# A nanobody against a Sphingopyxis DUF6894 family protein

The starting design is a 113-residue nanobody (VHH) that sits against strands and neighboring loops of its target, a DUF6894 family protein from Sphingopyxis. The target sequence may represent one domain of that protein.

Target: MSRFYFHCYGLGDVLEDIEGAVLADEAAARARAIVSLRDMMAGDVIKGLLDTRLAIEIIDERGRPVARIGCDEALRIMS

Starting design: DVQLQASGGGSVQAGGSLRLSCVASQNIDDFPIMGWYRQVPGSQRERVALILSGRIFYAGSVEGRFTISRDNAKNSIYLQMNNLKPEDSAVYYCRAKGEDNYWGQGTQVTVSS

Co-folded model of the target and the binder:
């Protein structure tokens, strides 16, 4: 169990995660980030927006980058 | 314990330039989050520029005019401020976050019309 921070960026801005979340491991953190990104995009789609530049940067409690989750990992876009 | 020393502020006429410096007491490679913030009396401290794991973000009000950079060899980050406006007047603080969050003591920037 360790604390992970989920910093979201897109639309030219950054939403820093101050509190973080305690999770079992990096795999749990990646899964949480995918769900969080989907939730944010769903809210934006309701407003008529979709910014595929949205991403979440995961940093662990020691300040080390773990992963970056982008829209290509969170969504399957069909055209 | 990390110490951040901010410098380079001063008075300048609108349209002018300043370069702020922030020197860390230890290796800045340990800080995935580094940035510059500013504050005027009576307001909350606002983010001006941020480096997040190598990605750079600017406040909309300064984009195109300010440039944040880092020099790992000198344990320093910089803020190049061009085309300064009176609304840019504030105390500027540098920040570094790794495991813990650290702030510099601030440097005053005053832009006169």
């Amino acid at each position: 169990m360790s604390r992970f921070y989920f910093h979201c960026y897109g639309l030219g801005d950054v939403l820093e995660d101050i509190e973080g979340a305690v999770l079992a491991d990096e795999a749990a953190a990646r899964a949480r980030a995918i769900v969080s990104l989907r939730d944010m995009m769903a809210g934006d789609v309701i407003k008529g927006l979709l910014d595929t530049r949205l991403a979440i940067e995961i940093i662990d409690e020691r300040g080390r980058p773990v992963a970056r989750i982008g829209c290509d990992e969170a969504l399957r876009i069909m055209s | 314990d990390v110490q951040l020393q901010a410098s380079g502020g001063g008075s300048v006429q609108a349209g002018g330039s300043l370069r702020l410096s922030c020197v860390a007491s230890q290796n800045i490679d340990d800080f995935p989050i580094m940035g510059w913030y500013r504050q005027v009396p009576g307001s909350q401290r606002e983010r001006v520029a941020l480096i997040l794991s190598g990605r750079i973000f600017y406040a909309g009000s300064v984009e195109g005019r300010f440039t944040i950079s880092r020099d790992n060899a000198k344990n320093s980050i910089y803020l190049q401020m061009n085309n300064l406006k009176p609304e840019d007047s504030a105390v500027y603080y540098c920040r570094a976050k790794g495991e813990d969050n650290y702030w510099g003591q601030g440097t005053q920037v005053t832009v006169s019309s």

Numbering runs sequentially along each chain, with no antibody scheme. Structures and outcomes alike are computed, so every comparison here comes from a prediction and none from an experiment.

In CDR1, binder P32 rests against target I59 and G63, and I33 against target H7 and I59. In CDR2, L52 lies on target H7 and E57, S53 hydrogen bonds to target E57, and F57 covers target Y9, D13 and V14. Binder R55 hydrogen bonds to target Y9 and sits close to the like-charged target R68.

Framework R47 forms a salt bridge with target D13 and a hydrogen bond to the backbone of target V14. In CDR3, R95 pairs with target E16, and E99 leans on target R62. All mutations are in the binder, and each mutant is built on and compared with the best design so far.

## R55H and F57D

The R55H, F57D mutant comes out far behind the starting design in the prediction and has no reliable pose. Both original side chains lie against target Y9. Histidine lacks arginine's reach, and aspartate replaces an aromatic ring with a negative charge near target D13, so either could be responsible.

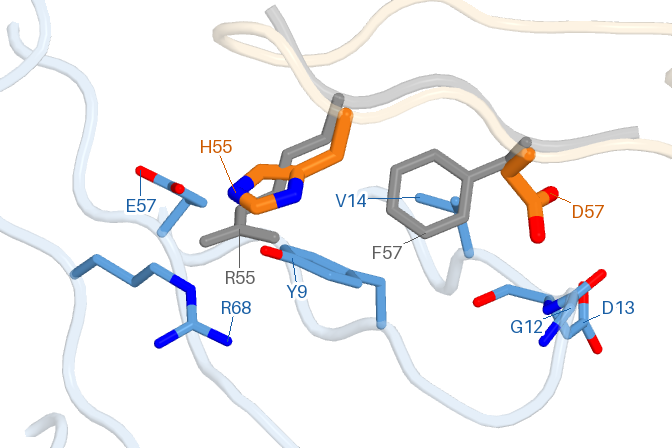
R55H and F57D near target Y9, D13, V14 and R68, with old side chains in gray, new ones in orange and target residues in blue. In every panel, a dashed line is a polar contact in that particular model; some don't hold up in repeat predictions, and the text doesn't count them.

## F31L and P32S

With F31L and P32S, computed binding goes up sharply. Binder F31 has no consistent contact, whereas L31 settles against target G63. S32 keeps proline's contact with target I59 and adds hydrogen bonding to the G63 backbone, including a backbone-to-backbone bond. Proline has no backbone NH to donate, which may explain part of the gain. Both mutations are carried forward.

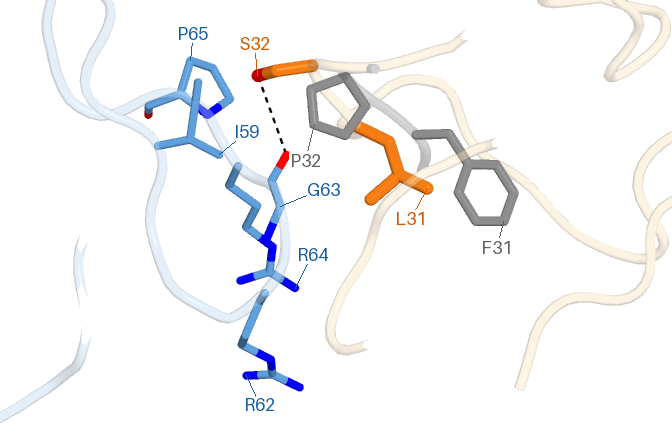
F31L and P32S beside target I59 and G63.

## S53G and G98Q

The S53G, G98Q mutant scores far below the best design so far. Without the serine hydroxyl, binder position 53 loses its hydrogen bond to target E57 and only grazes it. Q98 reaches target R62, but binder L31 loses target G63 and L52 loses target Y9. The missing hydrogen bond is a plausible cause, though not an isolated one.

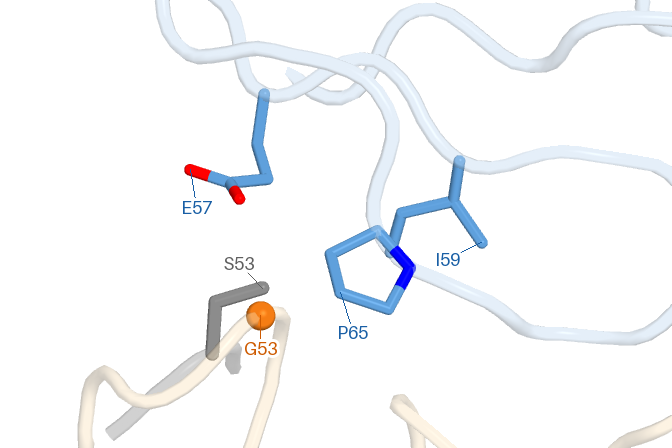
S53G with target E57, I59 and P65.

## L31F and G98T

Computed binding goes down with L31F and G98T. Back as phenylalanine, binder position 31 loses its steady contact with target G63. T98, like the glycine, only brushes target E61, R62 and G63, so the visible loss is in CDR1.

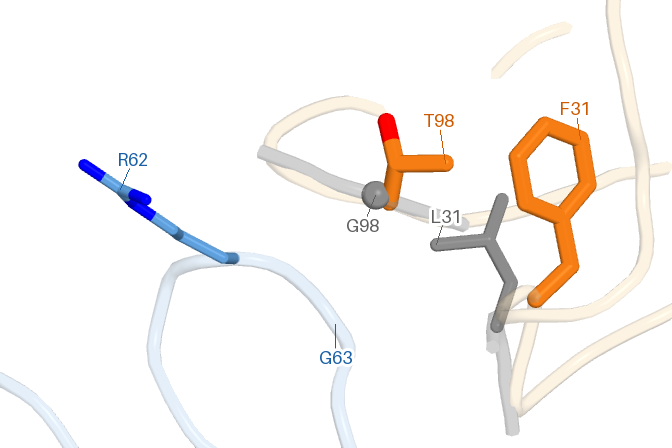
L31F and G98T near target R62 and G63.

## L50E and R55I

L50E with R55I falls far behind in the prediction, and the binder cannot be placed with confidence. Binder L50 lies against target V14, a nonpolar neighbor likely to suit glutamate poorly, especially with acidic target residues nearby. Isoleucine cannot supply the hydrogen bond that R55 makes to target Y9.

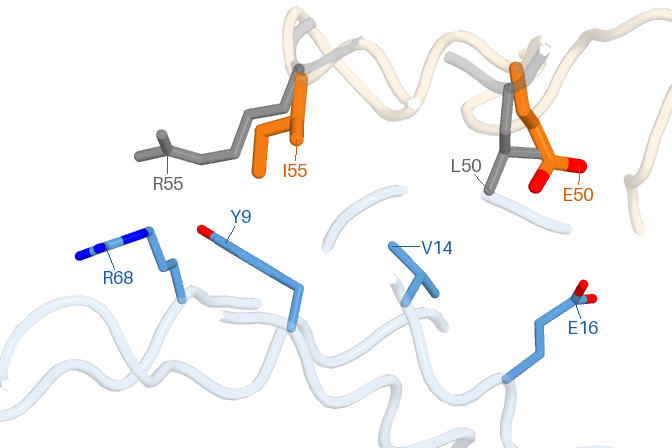
L50E and R55I laid onto the earlier design's pose, with target Y9, V14, E16 and R68.

## L31Q and L52R

Pairing L31Q with L52R lowers computed binding greatly and leaves the pose uncertain. Binder L31 touches target G63, while L52 nestles among target H7, Y9 and E57. A long, charged arginine may not fit that central space, and glutamine also removes a nonpolar contact from CDR1.

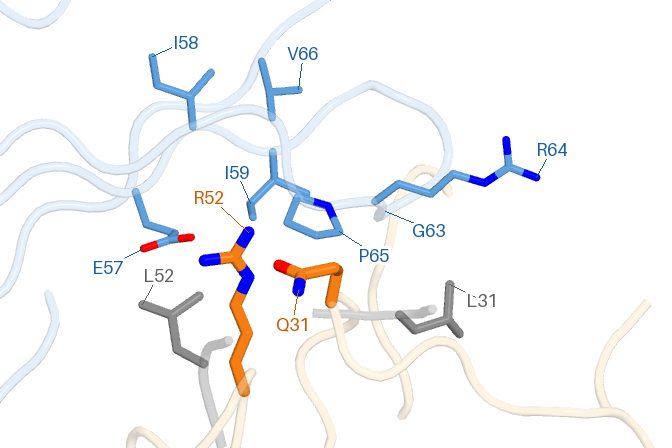
L31Q and L52R laid onto the earlier design's pose, near target E57, I59 and G63.

## M34T and E99R

The M34T, E99R mutant comes out ahead in the prediction. Binder E99 only skims target E61 and R62 in the preceding design. R99 forms a salt bridge with E61 and lies along R62 despite their like charges. Position 34 has no steady target contact either way, so the charge reversal is the more visible explanation. Both mutations are kept.

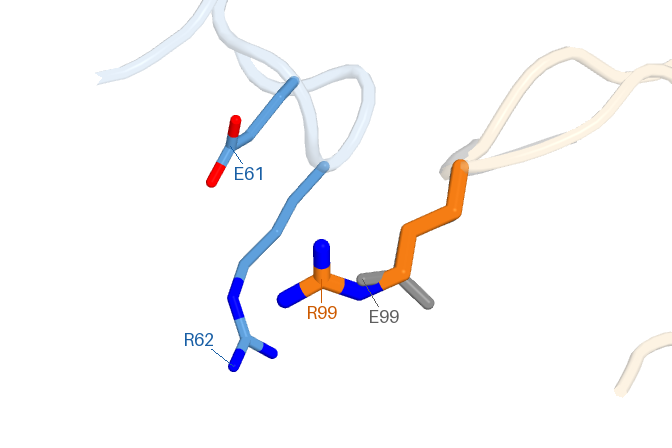
E99R beside target E61 and R62.

## Y58T and R99Y

Adding Y58T and R99Y gives a mutant that scores above the best design so far. Binder Y99 trades the salt bridge for close contact with target E61 and removes a positive charge from beside target R62. Binder position 58 only grazes target G12 before and after. The contacts do not settle which mutation helps, and both are carried forward.

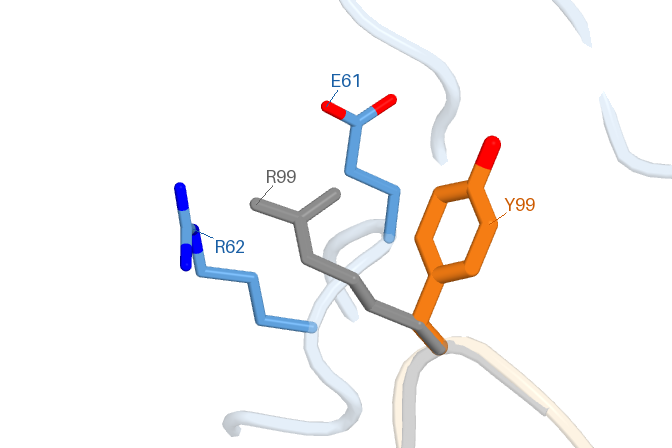
R99Y beside target E61 and R62.

## S53L and G98S

Computed binding drops steeply with S53L and G98S. Binder L53 touches target E57 and P65 but cannot hydrogen bond to the carboxylate, and S98 stays marginal. Although S32 picks up a hydrogen bond to the target G63 backbone, L31 loses G63 and L52 loses target Y9 and I59. Extra bulk at position 53 seems a poor substitute for the hydroxyl.

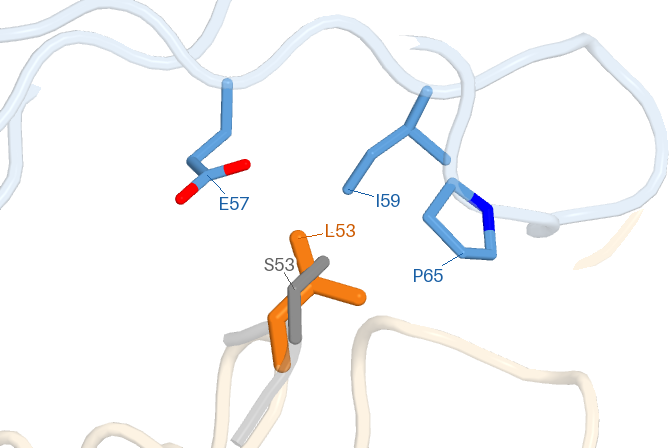
S53L with target E57, I59 and P65.

## S32G and Y99R

The S32G, Y99R mutant comes out about level in the prediction and is not adopted. Binder G32 loses target I59 but keeps the backbone bond to target G63, and R99 restores the salt bridge to target E61. Nearby, binder I33 takes over from L52 against I59, and S53 reaches target P65. Unless opposing effects cancel, the backbone matters most at position 32, and position 99 accepts either residue.

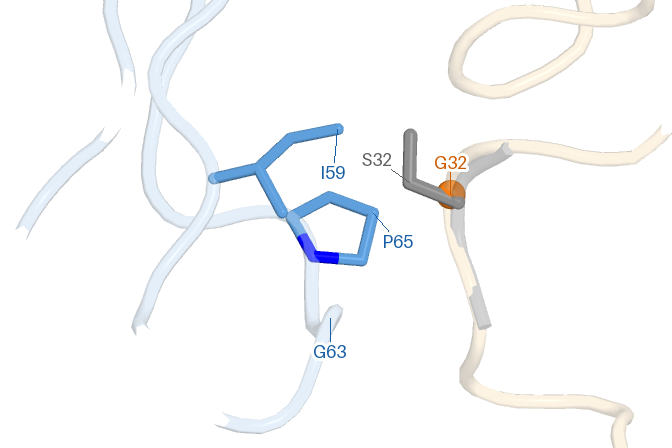
S32G near target I59, G63 and P65.

## L31F and S53G

Together, L31F and S53G score far below the best design so far, with no dependable pose. The mutant gives up both the leucine against target G63 and the hydroxyl bonded to target E57. Weakening CDR1 and CDR2 at once may leave too little to hold the binder in place.

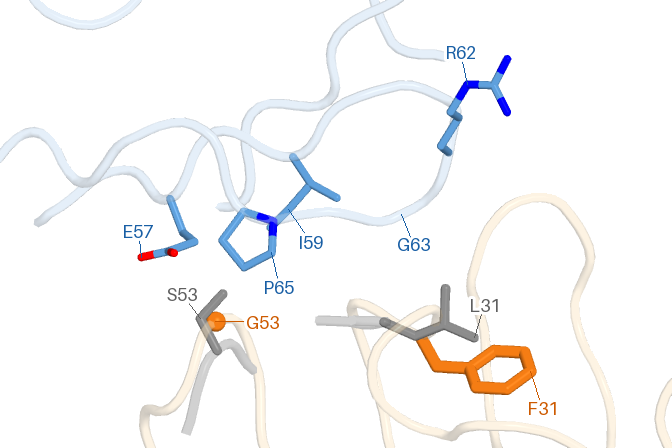
L31F and S53G with target E57, I59 and G63.

## L31F and T58Y

Restoring two starting residues with L31F and T58Y sends computed binding down. Binder F31 only brushes target G63, and Y58 is as peripheral to target G12 as the threonine. A hydrogen bond gained from S32 to the G63 backbone does not make up the difference. Leucine again appears to fit better, though position 58 may contribute.

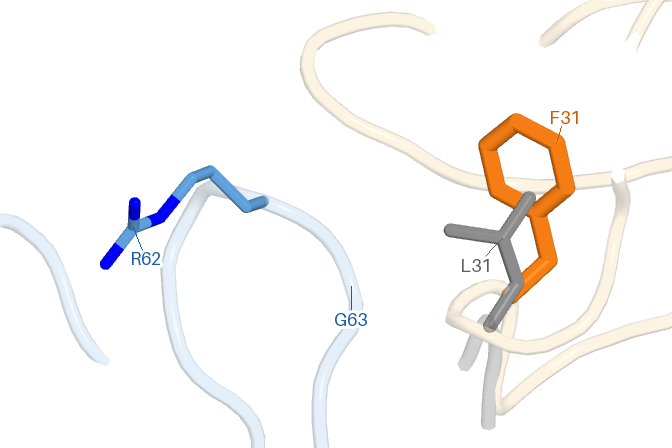
L31F beside target R62 and G63.

## I56T and K97E

I56T with K97E lands far behind in the prediction, and no trustworthy pose emerges. Binder I56 has no steady target contact and K97 only skims target Y5 and G63, so direct contacts explain little. Reversing a positive charge near an acidic surface, or disturbing the binder's own loops, could account for the loss.

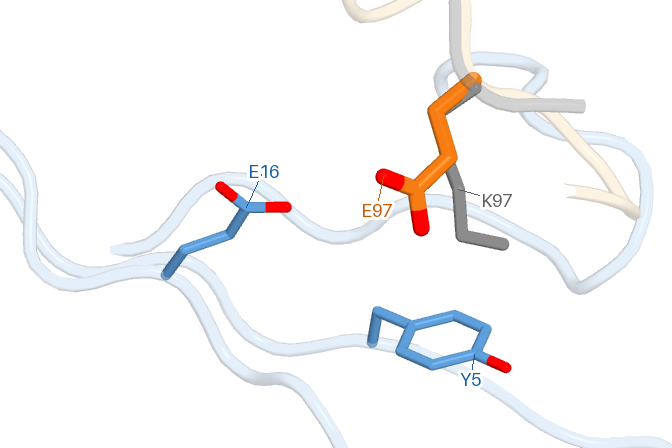
K97E laid onto the earlier design's pose, with target Y5 and E16.

## L50F and R55K

The L50F, R55K mutant scores below the best design so far. Binder F50 makes fuller contact with target V14 and reaches target E16. K55 still lies on target Y9 but loses the hydrogen bond, while its charge stays near target R68. Binder L52 also loses Y9. A looser hold on that tyrosine may outweigh what the larger ring adds.

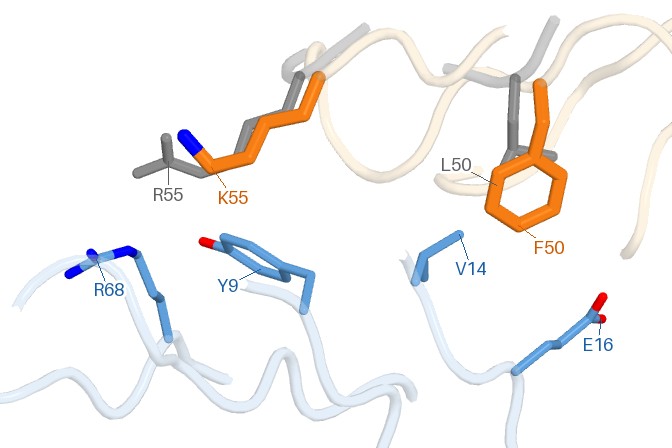
L50F and R55K with target Y9, V14, E16 and R68.

## K97R and G98F

K97R and G98F bring a large fall in computed binding. Binder R97 gains a hydrogen bond to target Y5 and D30 gains a salt bridge with target R64, while L52 loses target I59. F98 hardly engages the target. These contacts do not explain so large a fall; CDR3 may need glycine's backbone freedom at position 98.

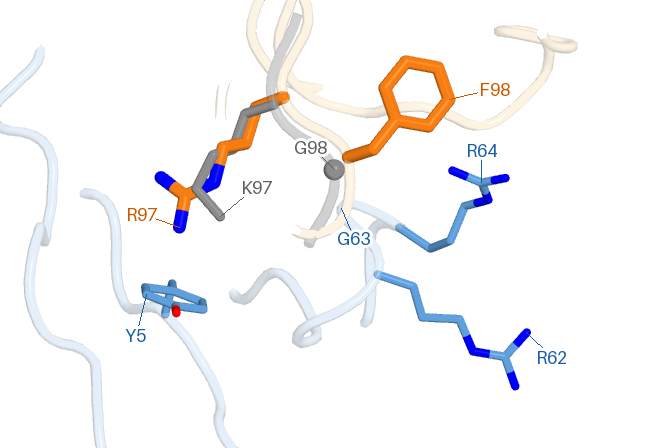
K97R and G98F near target Y5, R62, G63 and R64.

## S32D and S53R

With S32D and S53R, the mutant comes out far behind in the prediction and lacks a credible pose. Aspartate brings a charge to the binder position that meets target I59 and the G63 backbone. Arginine could in principle pair with target E57, but it may be too long for the space that serine fills.

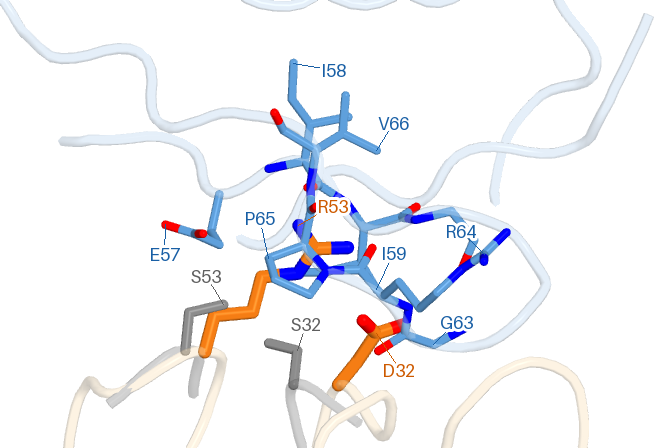
S32D and S53R laid onto the earlier design's pose, near target E57, I59 and G63.

## L31F and T58R

The combination of L31F and T58R scores far below the best design so far. Binder F31 only grazes target R62 and G63, and R58 loses even the faint contact with target G12. The loss exceeds that of L31F with T58Y, suggesting that arginine is worse than tyrosine at position 58, though the contacts hardly show why.

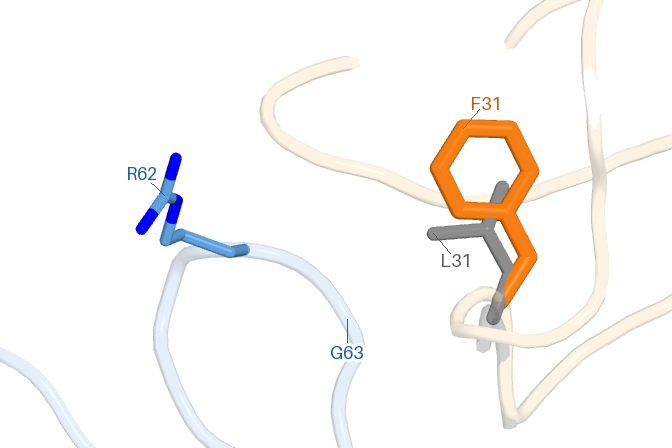
L31F near target R62 and G63.

## L31F and R55E

Computed binding goes far down with L31F and R55E, and the pose becomes unreliable. Glutamate might seem a better neighbor for target R68, but it gives up the long arginine that lies along target Y9 and donates a hydrogen bond to it. With binder L31 also replaced, any benefit from charge is not enough.

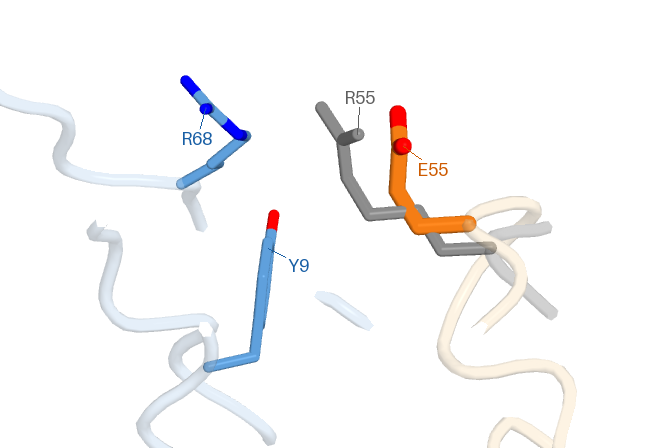
R55E with target Y9 and R68.

## I33L and F57I

The I33L, F57I mutant finishes behind in the prediction. Binder L33 keeps target H7 and adds target E16, and S32 gains a hydrogen bond to the target G63 backbone. However, binder I57 retains only target D13, losing Y9 and V14, and L52 also slips off Y9. Isoleucine probably cannot span the patch that the flat ring covers.

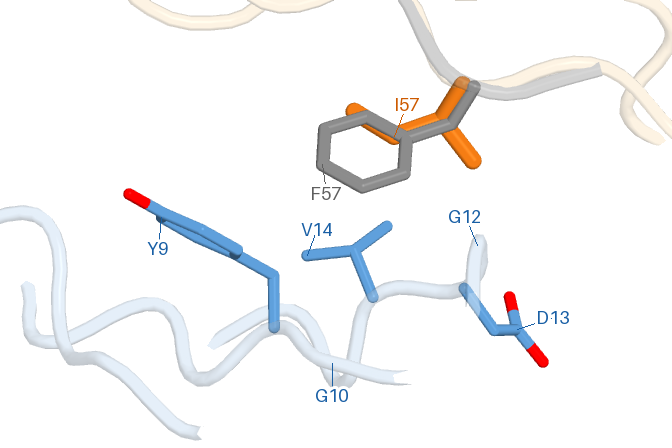
F57I with target Y9, D13 and V14.

## The best design overall

The best design is the one reached with Y58T and R99Y. Relative to the start it carries F31L, P32S, M34T, Y58T and E99Y. It comes out far ahead of the start in the prediction, and its modelled interface is confident.

Final design: DVQLQASGGGSVQAGGSLRLSCVASQNIDDLSITGWYRQVPGSQRERVALILSGRIFTAGSVEGRFTISRDNAKNSIYLQMNNLKPEDSAVYYCRAKGYDNYWGQGTQVTVSS

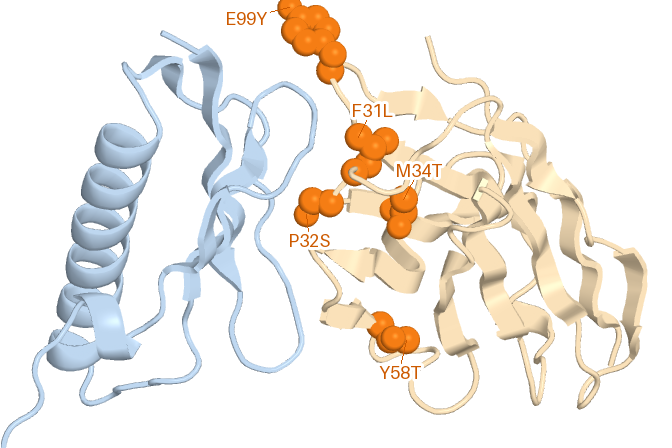
The whole final complex, with the target in pale blue, the binder in pale orange and side chains that differ from the start as orange spheres.

## What this target wants from a binder

Because mutations were tested in pairs, preferences at single positions are inferences. On the target's strands, the predictions favor keeping the CDR2 arrangement: leucine at binder position 52 against target H7, Y9, E57 and I59, a small hydrogen bond donor at 53 for target E57, arginine at 55 for target Y9, and an aromatic ring at 57 across target Y9, D13 and V14. Binder R47 and R95 pair with target D13 and E16, although neither was varied.

At the target loop around G63, the predictions favor leucine at binder position 31 and a small residue with a free backbone NH at 32. Tyrosine or arginine at 99 appears to suit target E61 better than glutamate does. Threonines at 34 and 58 accompany predicted gains without a clear role in the interface.

The predictions disfavor phenylalanine at binder position 31, replacing S53, R55 or G98, and putting new charges into the close contacts at 32, 50, 52 and 57. An added contact at the edge is no guarantee of a computed gain, particularly when the hold on target Y9, E57 or G63 loosens.